# Minibinder design review: a blue light sensor protein

The target was a blue light sensor protein from Alphaproteobacteria, possibly a single domain of it.

Target sequence: MFRLLYVSTASASAAVALHETMRAILLVSDANNRRDGITGFLLSDGYVFVQVLEGPERNVQACFSRICADDRNRTPEVRDAGPATERLFPQWSMCGLNLSGRDNLLLRPGNIGFDLLGAAPGALLQHLQTLVHYHGPALIQAHAPLMRASV

Starting design, a 72-residue helical minibinder: MDEYAKKFMKHMKENYSDEDLQNTLLDLFATYEYLLEQVSKIKDKKERKEFTEELKEAFKTMYEKIVKEFKS

Modelled complex:
């Protein structure tokens, strides 16, 4: 099992319509990730993207190469990558959370305080797990979770 | 609210009576101001200038799209 954590910034057109952009990304990612055994989480604060990809190393590396070629991203930078014993985001082929105030009023006042660009990789991963845990209703998903919580 | 935001709000109220449209456009403007702040931190002068122009175009395009959708 391989985990890759990266940050990037949104292009201008993506940033002004971030919710629609994230939903479009998630629709394409869902089909590819289900086939390739990839799970993960995509976060944005309105300008920065942070994403975790988990799965077979070859498939994660190929997925990241496609992300680097995507015009909706600027300057993708790997913050951590390596072997993993378990998935941290096993429930989704990809799900997303948009912290910007424009596209999600429930999250508008709560997107302050965490330094996505400055945090150490471990702290960033822990922060992403916290956000996914507490903001389930606000998650952007193409399909139902892959892993049933009850089983 | 700064002077630029006050001027934009006045423009919205003078040109549009639909309060939901006004609020949607104000939210877009707040997003635009936030993004301009992020762009101002870009060290490379050419990249900063180019991205600023891209943001202006994206804002105009989205503004027109929103207005068009509400006029139906």
């Amino acid at each position: 099992m391989f985990r890759l954590l990266y940050v990037s910034t949104a292009s201008a057109s993506a940033a002004v319509a971030l919710h629609e952009t994230m939903r479009a990304i998630l629709l394409v990612s869902d089909a590819n990730n289900r086939r390739d055994g990839i799970t993960g989480f995509l976060l944005s604060d309105g300008y920065v993207f942070v994403q975790v990809l988990e799965g077979p190393e070859r498939n994660v590396q190929a997925c990241f190469s496609r992300i680097c070629a995507d015009d909706r991203n600027r300057t993708p930078e790997v913050r951590d990558a390596g072997p993993a014993t378990e998935r941290l985001f096993p429930q989704w082929s990809m799900c997303g959370l948009n912290l910007s105030g424009r596209d999600n009023l429930l999250l508008r006042p709560g997107n302050i305080g965490f330094d996505l660009l400055g945090a150490a990789p471990g702290a960033l991963l822990q922060h992403l797990q916290t956000l996914v845990h507490y903001h389930g209703p606000a998650l952007i998903q193409a399909h139902a979770p892959l892993m049933r919580a009850s089983v | 609210m700064d002077e630029y935001a006050k001027k934009f709000m006045k423009h919205m109220k003078e040109n549009y009576s639909d309060e939901d449209l006004q609020n949607t456009l104000l939210d877009l403007f707040a997003t635009y101001e936030y993004l301009l702040e992020q762009v101002s931190k870009i060290k490379d002068k050419k990249e900063r200038k180019e991205f600023t122009e891209e943001l202006k175009e994206a804002f105009k395009t989205m503004y027109e799209k929103i207005v068009k959708e509400f006029k139906s």

The site on the target centred on a stretch running from strand residue A10 through S11 into helical A12, S13, A15 and V16, and on to A17 and E20. Loop residues D45, G46, Y47 and R74 completed it. The binder met this surface with its second and third helices.

Every structure and ranking here was computed, not measured. Each trial made one substitution in the template, meaning the best design up to that point, and was ranked against it.

## 1. E54D

E54D ranked about the same as the template and was not kept. In binder helix 3, E54 had formed a salt bridge with target R74. Aspartate, one methylene shorter, lost the bridge and only grazed target A12, suggesting that this charge pair contributed little on its own.

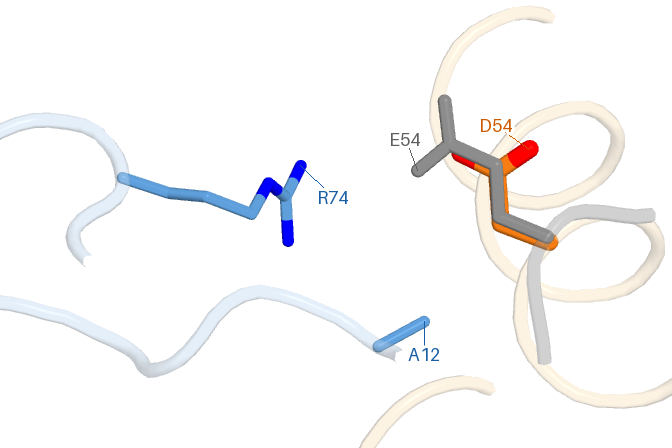
E54D is shown with target A12 and R74, with the old side chain gray, the new one orange and target residues blue. Throughout, dashed lines are the polar contacts of just the one model drawn; the text follows the consensus of the predictions, so the two can differ.

## 2. L35V

The ranking held level with L35V, so leucine stayed. From helix 2, L35 had rested against target A15, V16 and Y47, whereas the smaller valine met A15, G46 and Y47 in a shifted pose. Binder Y34 left target G46, while binder L28, A30 and T31 gained packing against target V16, G101 and S100, respectively. These gains may have offset the losses.

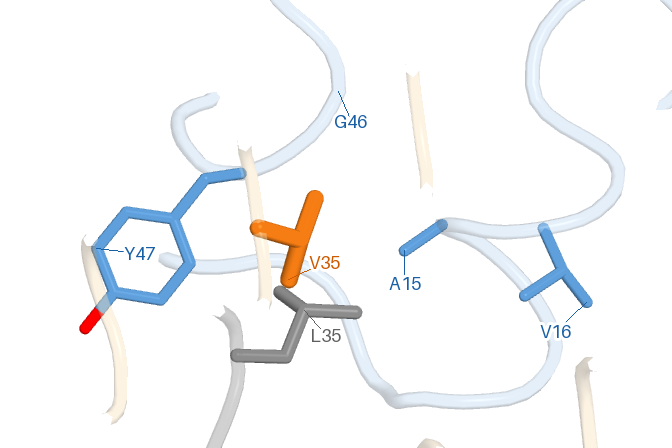
L35V is shown with target A15, V16, G46 and Y47.

## 3. F51Y

F51Y ranked higher and became the template. In helix 3, F51 had nestled against target S11, A12, Y47 and R74. Tyrosine kept all that packing and added a hydrogen bond to the backbone of target A10. The likely benefit was a hydroxyl that reached a polar partner without sacrificing the ring's fit.

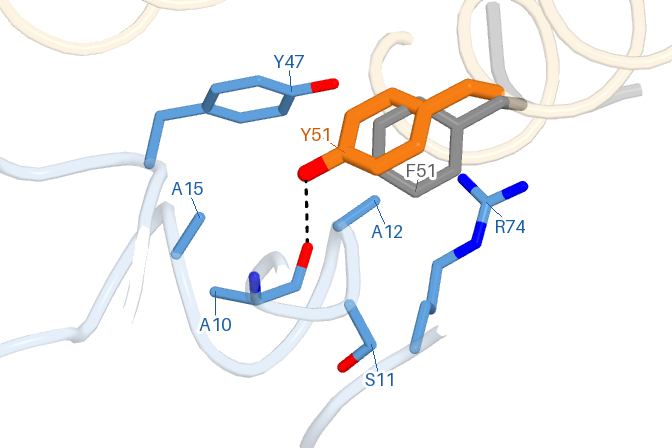
F51Y appears among target A10, S11, A12, A15, Y47 and R74.

## 4. L28V

With L28V, the design ranked lower and was set aside. L28, in helix 2, had just brushed target V16, and the shorter valine made no consistent target contact. So faint a contact hardly explained the drop, and valine's weaker preference for helices may have contributed.

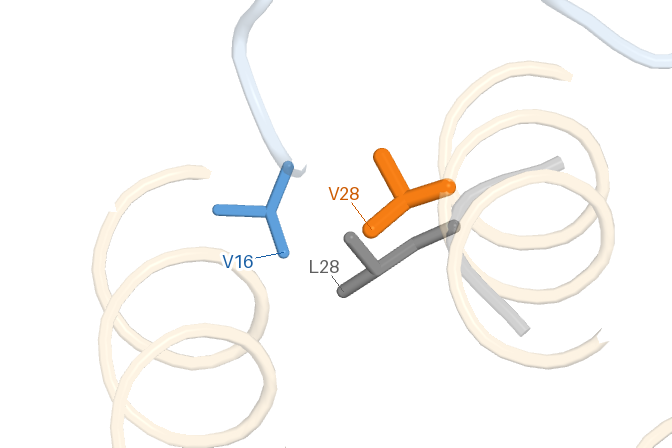
L28V is drawn with target V16.

## 5. Y51R

Y51R ranked far lower, and tyrosine was retained. Y51 had combined a hydrogen bond to the target backbone with broad ring packing. The arginine variant could not be placed reliably on the target, so its contacts were unknown. A flexible cation was plausibly a poor replacement for a ring lying against positively charged target R74.

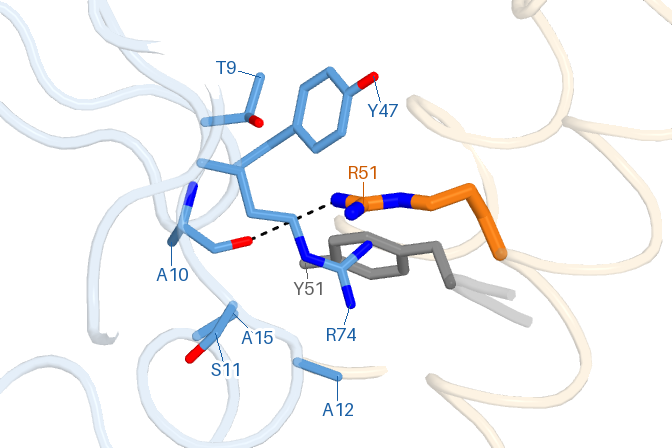
Y51R is shown with target T9, A10, S11, A12, A15, Y47 and R74.

## 6. I42M

I42M left the ranking essentially unchanged and was not adopted. I42, in a binder loop, had only skimmed target Y47. The more flexible methionine settled against that ring, but the fuller contact brought no predicted gain in binding.

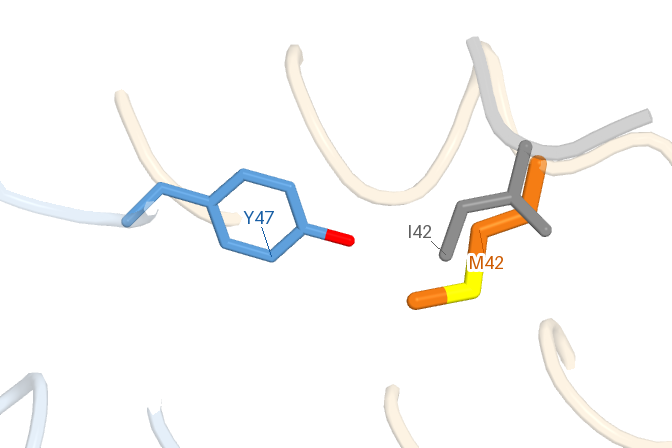
I42M appears beside target Y47.

## 7. M62Q

The M62Q variant ranked higher and was carried forward, together with Y51. In the template, M62 of helix 3 had made only glancing contact with target V16 and A17. Glutamine packed against V16, and binder K65 regained the salt bridge to target E20 seen in the starting design, although binder Y34 lost a hydrogen bond to target D45. Glutamine may have suited this border between nonpolar and charged surface because it offers methylenes for packing and a polar tip.

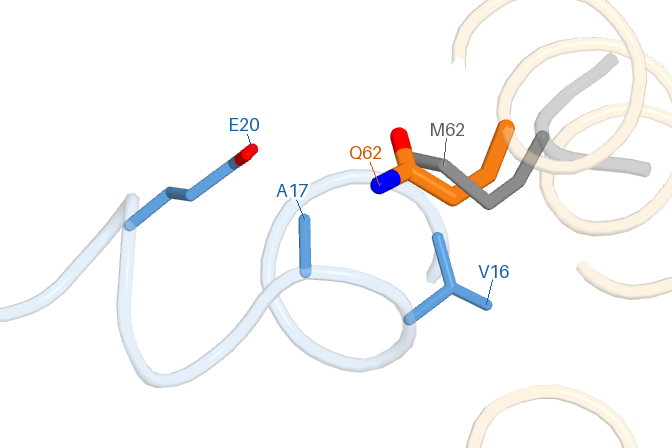
M62Q is drawn with target V16, A17 and E20.

## 8. K65R

K65R ranked level with the template, which kept its lysine. Both side chains formed a salt bridge from helix 3 to target E20, so either long, positively charged residue appeared to serve.

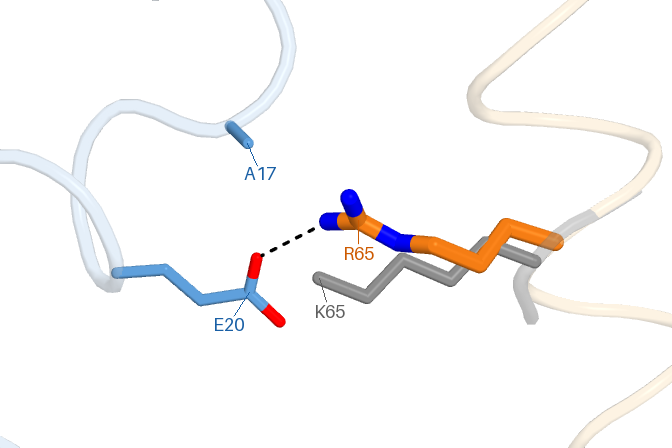
K65R is shown with target A17 and E20.

## 9. F59L

F59L ranked higher, and L59 joined Y51 and Q62 in the template. At this helix 3 position, phenylalanine and leucine both made only marginal contact with target V16, so the contacts did not explain the gain. The smaller leucine may have fitted better within the binder itself.

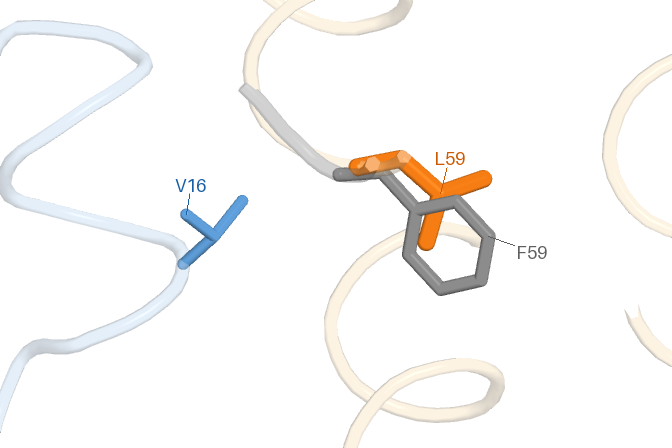
F59L appears with target V16.

## 10. D20E

D20E made no appreciable difference to the ranking and was dropped. Neither acid at this position in binder helix 2 held a lasting contact with the target, consistent with a conservative substitution outside the interface.

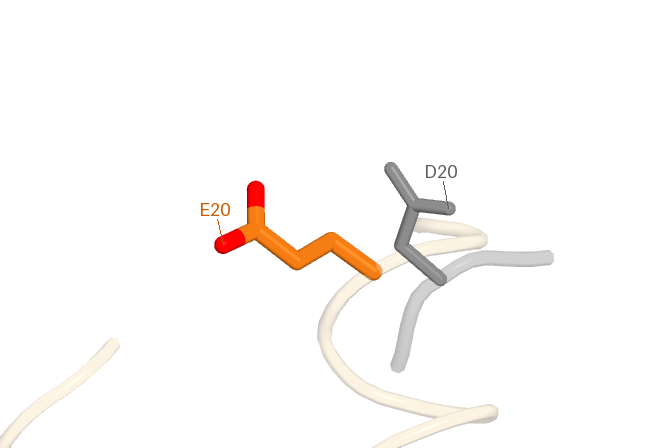
D20E is shown with no target residue close enough to draw.

## 11. I42W

The design ranked lower with I42W, so isoleucine remained. Tryptophan exchanged the loop's light touch on target Y47 for packing against target T9. Meanwhile, binder Y34 lost its packing against target G46, as did binder Y51 against target Y47. The bulky indole seemed to disturb neighbouring contacts at a position where the slimmer methionine had been tolerated.

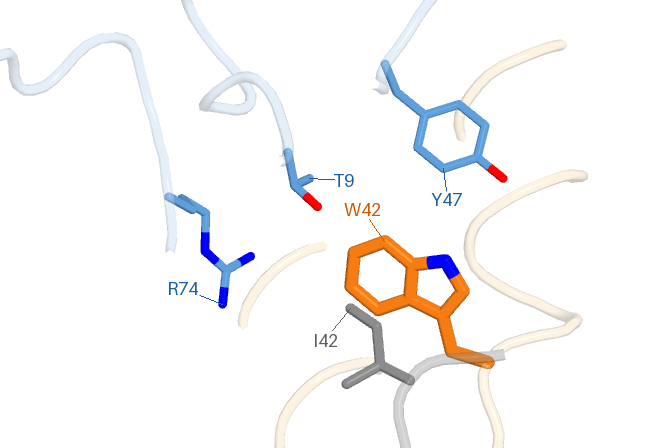
I42W is drawn with target T9, Y47 and R74.

## 12. Y4H

Y4H ranked lower and was discarded. Neither residue at this helix 1 position engaged the target consistently. Elsewhere, binder L55 lost its packing against target A12, and binder E69 no longer lay near the like charge of target E20. The effect was presumably indirect, perhaps through the arrangement of the binder's helices.

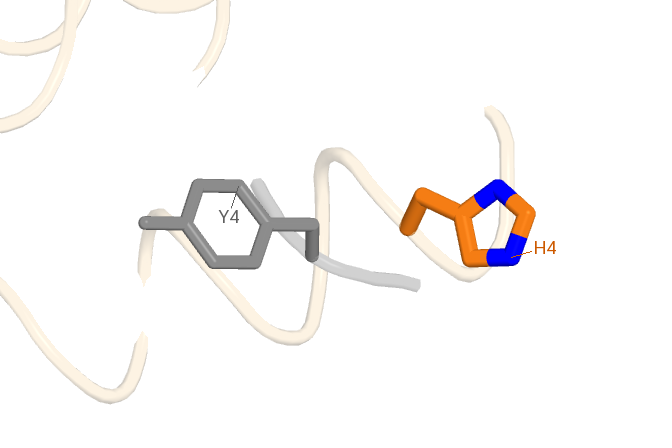
Y4H is shown with the old binder laid onto the new pose and no target residue near enough to draw.

## 13. Q62R

Q62R ranked on a par with the template, and glutamine stayed. Arginine preserved the packing against target V16, extended it to A17 and formed a salt bridge with E20, while binder E69 ceased to sit close to that acid. The cost of ordering and desolvating a long, charged side chain may have cancelled these apparent benefits.

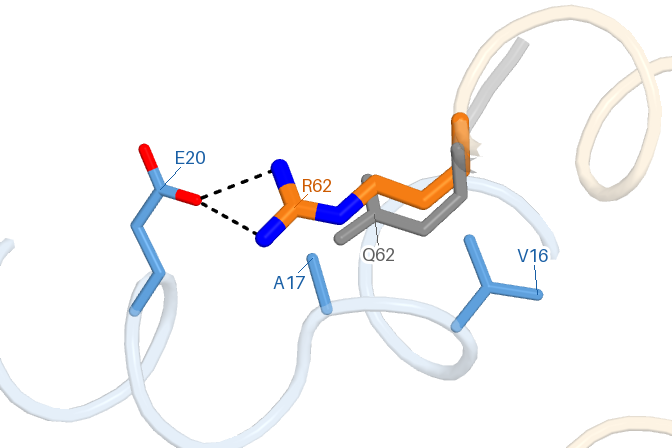
Q62R appears with target V16, A17 and E20.

## 14. E47W

E47W ranked about even and was not taken forward. E47, in helix 3, had formed a salt bridge with target R74. Tryptophan lay against that arginine instead, and binder Y51 lost its own packing there. The new contact appeared to compensate for the old ones and no more.

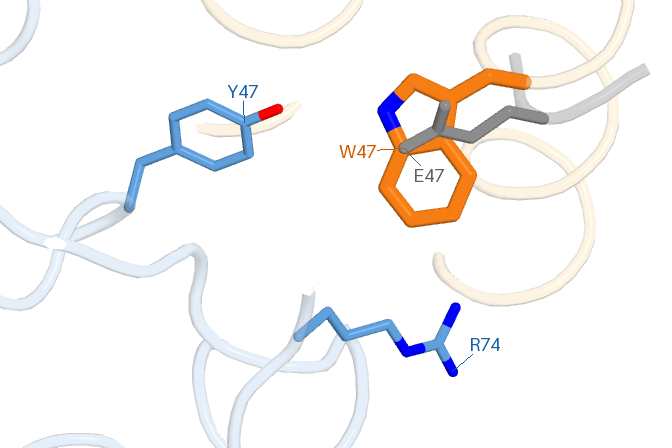
E47W is shown with target Y47 and R74.

## 15. Q62I

With Q62I, the design ranked far lower and was rejected. Isoleucine packed against target V16 as glutamine had, but binder L55 and A58 both came away from target A12, and the bridge from binder K65 to target E20 broke. A nonpolar, β-branched side chain may have changed how helix 3 was seated. Of the residues tried here, the flexible ones with polar ends fared best.

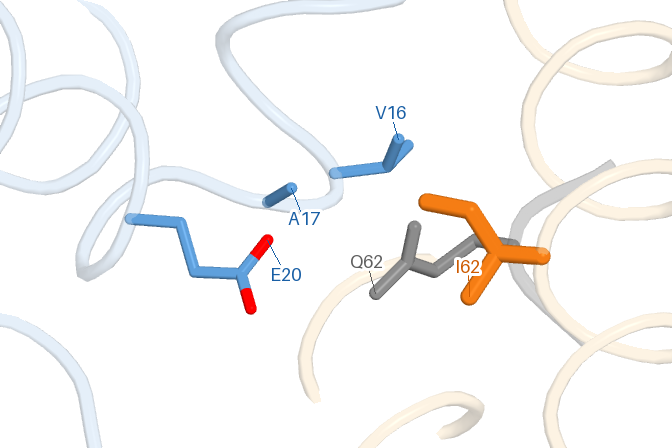
Q62I is drawn with target V16, A17 and E20.

## 16. Y51L

Y51L ranked far lower, leaving the template as it was. In that template, Y51 hydrogen-bonded to the backbone of target A10 and A12 and lay against S11, A12, Y47 and R74. Leucine retained only the R74 contact. Without the ring or hydroxyl, it apparently could not span this part of the site.

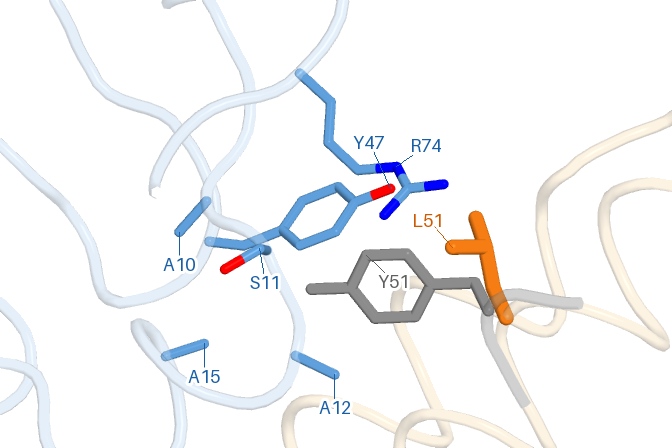
Y51L appears among target A10, S11, A12, A15, Y47 and R74.

## 17. L28Y

The L28Y variant ranked far lower and was not kept. Tyrosine lost leucine's faint contact with target V16, while binder L59 packed more closely there and binder E69 was no longer near target E20. These changes did not account for so large a drop. Since both a smaller and a larger residue ranked lower, leucine's shape may have mattered to the binder's own packing.

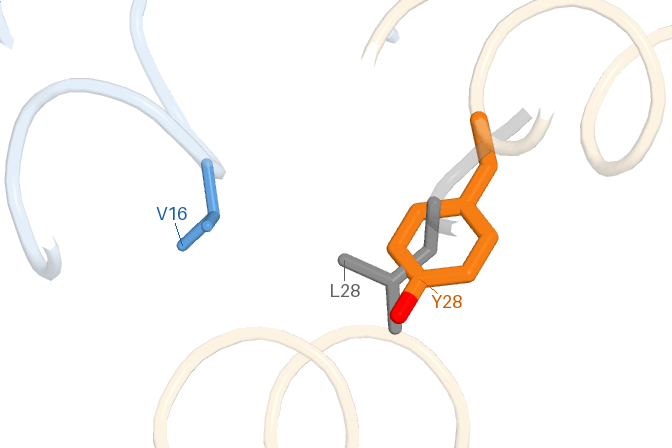
L28Y is shown with target V16.

## 18. A58G

A58G ranked lower, and alanine was kept. Its methyl group, projecting from helix 3, had fitted against target A12 and V16. Glycine scarcely reached V16, and binder L55 also lost contact with A12. Removing the methyl probably left a gap and may have loosened the helix.

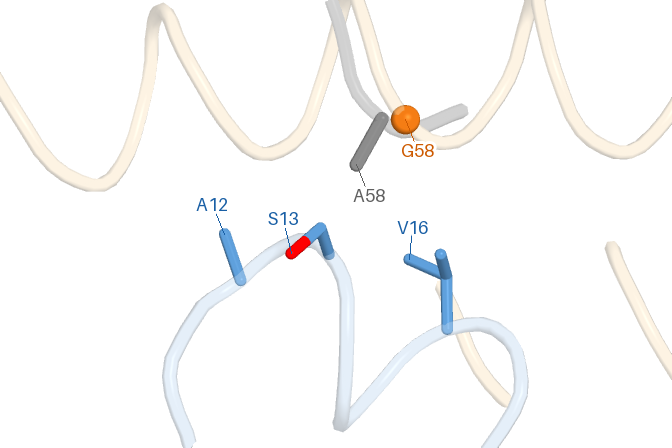
A58G is drawn with target A12, S13 and V16.

## The final design

The best design overall carried F51Y/F59L/M62Q. It ranked far higher than the start, and its interface was predicted with confidence.

Final sequence: MDEYAKKFMKHMKENYSDEDLQNTLLDLFATYEYLLEQVSKIKDKKERKEYTEELKEALKTQYEKIVKEFKS

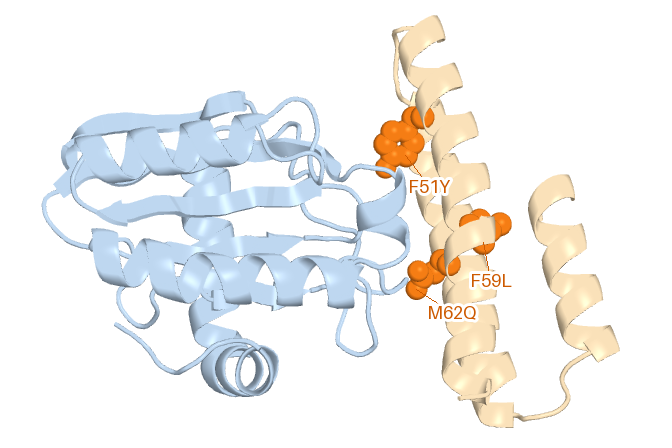
The whole final complex is shown with the target pale blue, the binder pale orange and the side chains of F51Y/F59L/M62Q as orange spheres.

## What this target wants from a binder

The predictions favored tyrosine at binder position 51, with its ring against target S11, A12, Y47 and R74 and hydrogen bonds to the backbone of A10 and A12. The nonpolar patch of target A12, A15 and V16 was covered by aliphatic binder residues L35, L55 and A58. Toward target E20, the predictions favored a flexible, polar-ended residue at binder position 62, with either lysine or arginine at 65. Leucine was preferred at 28 and 59 despite little target contact.

Binder Y34 and Q38 covered the target loop around Y47, though neither was varied. Binder E47 and E54 both paired with target R74, and each tolerated the one substitution tried.

The predictions argued against arginine or leucine at binder position 51, isoleucine at 62, glycine at 58, tryptophan at 42, valine or tyrosine at 28, and histidine at 4. Extra contacts alone did not ensure a higher rank. The favored designs kept Y51 fully engaged and helix 3 seated against target A12 and V16.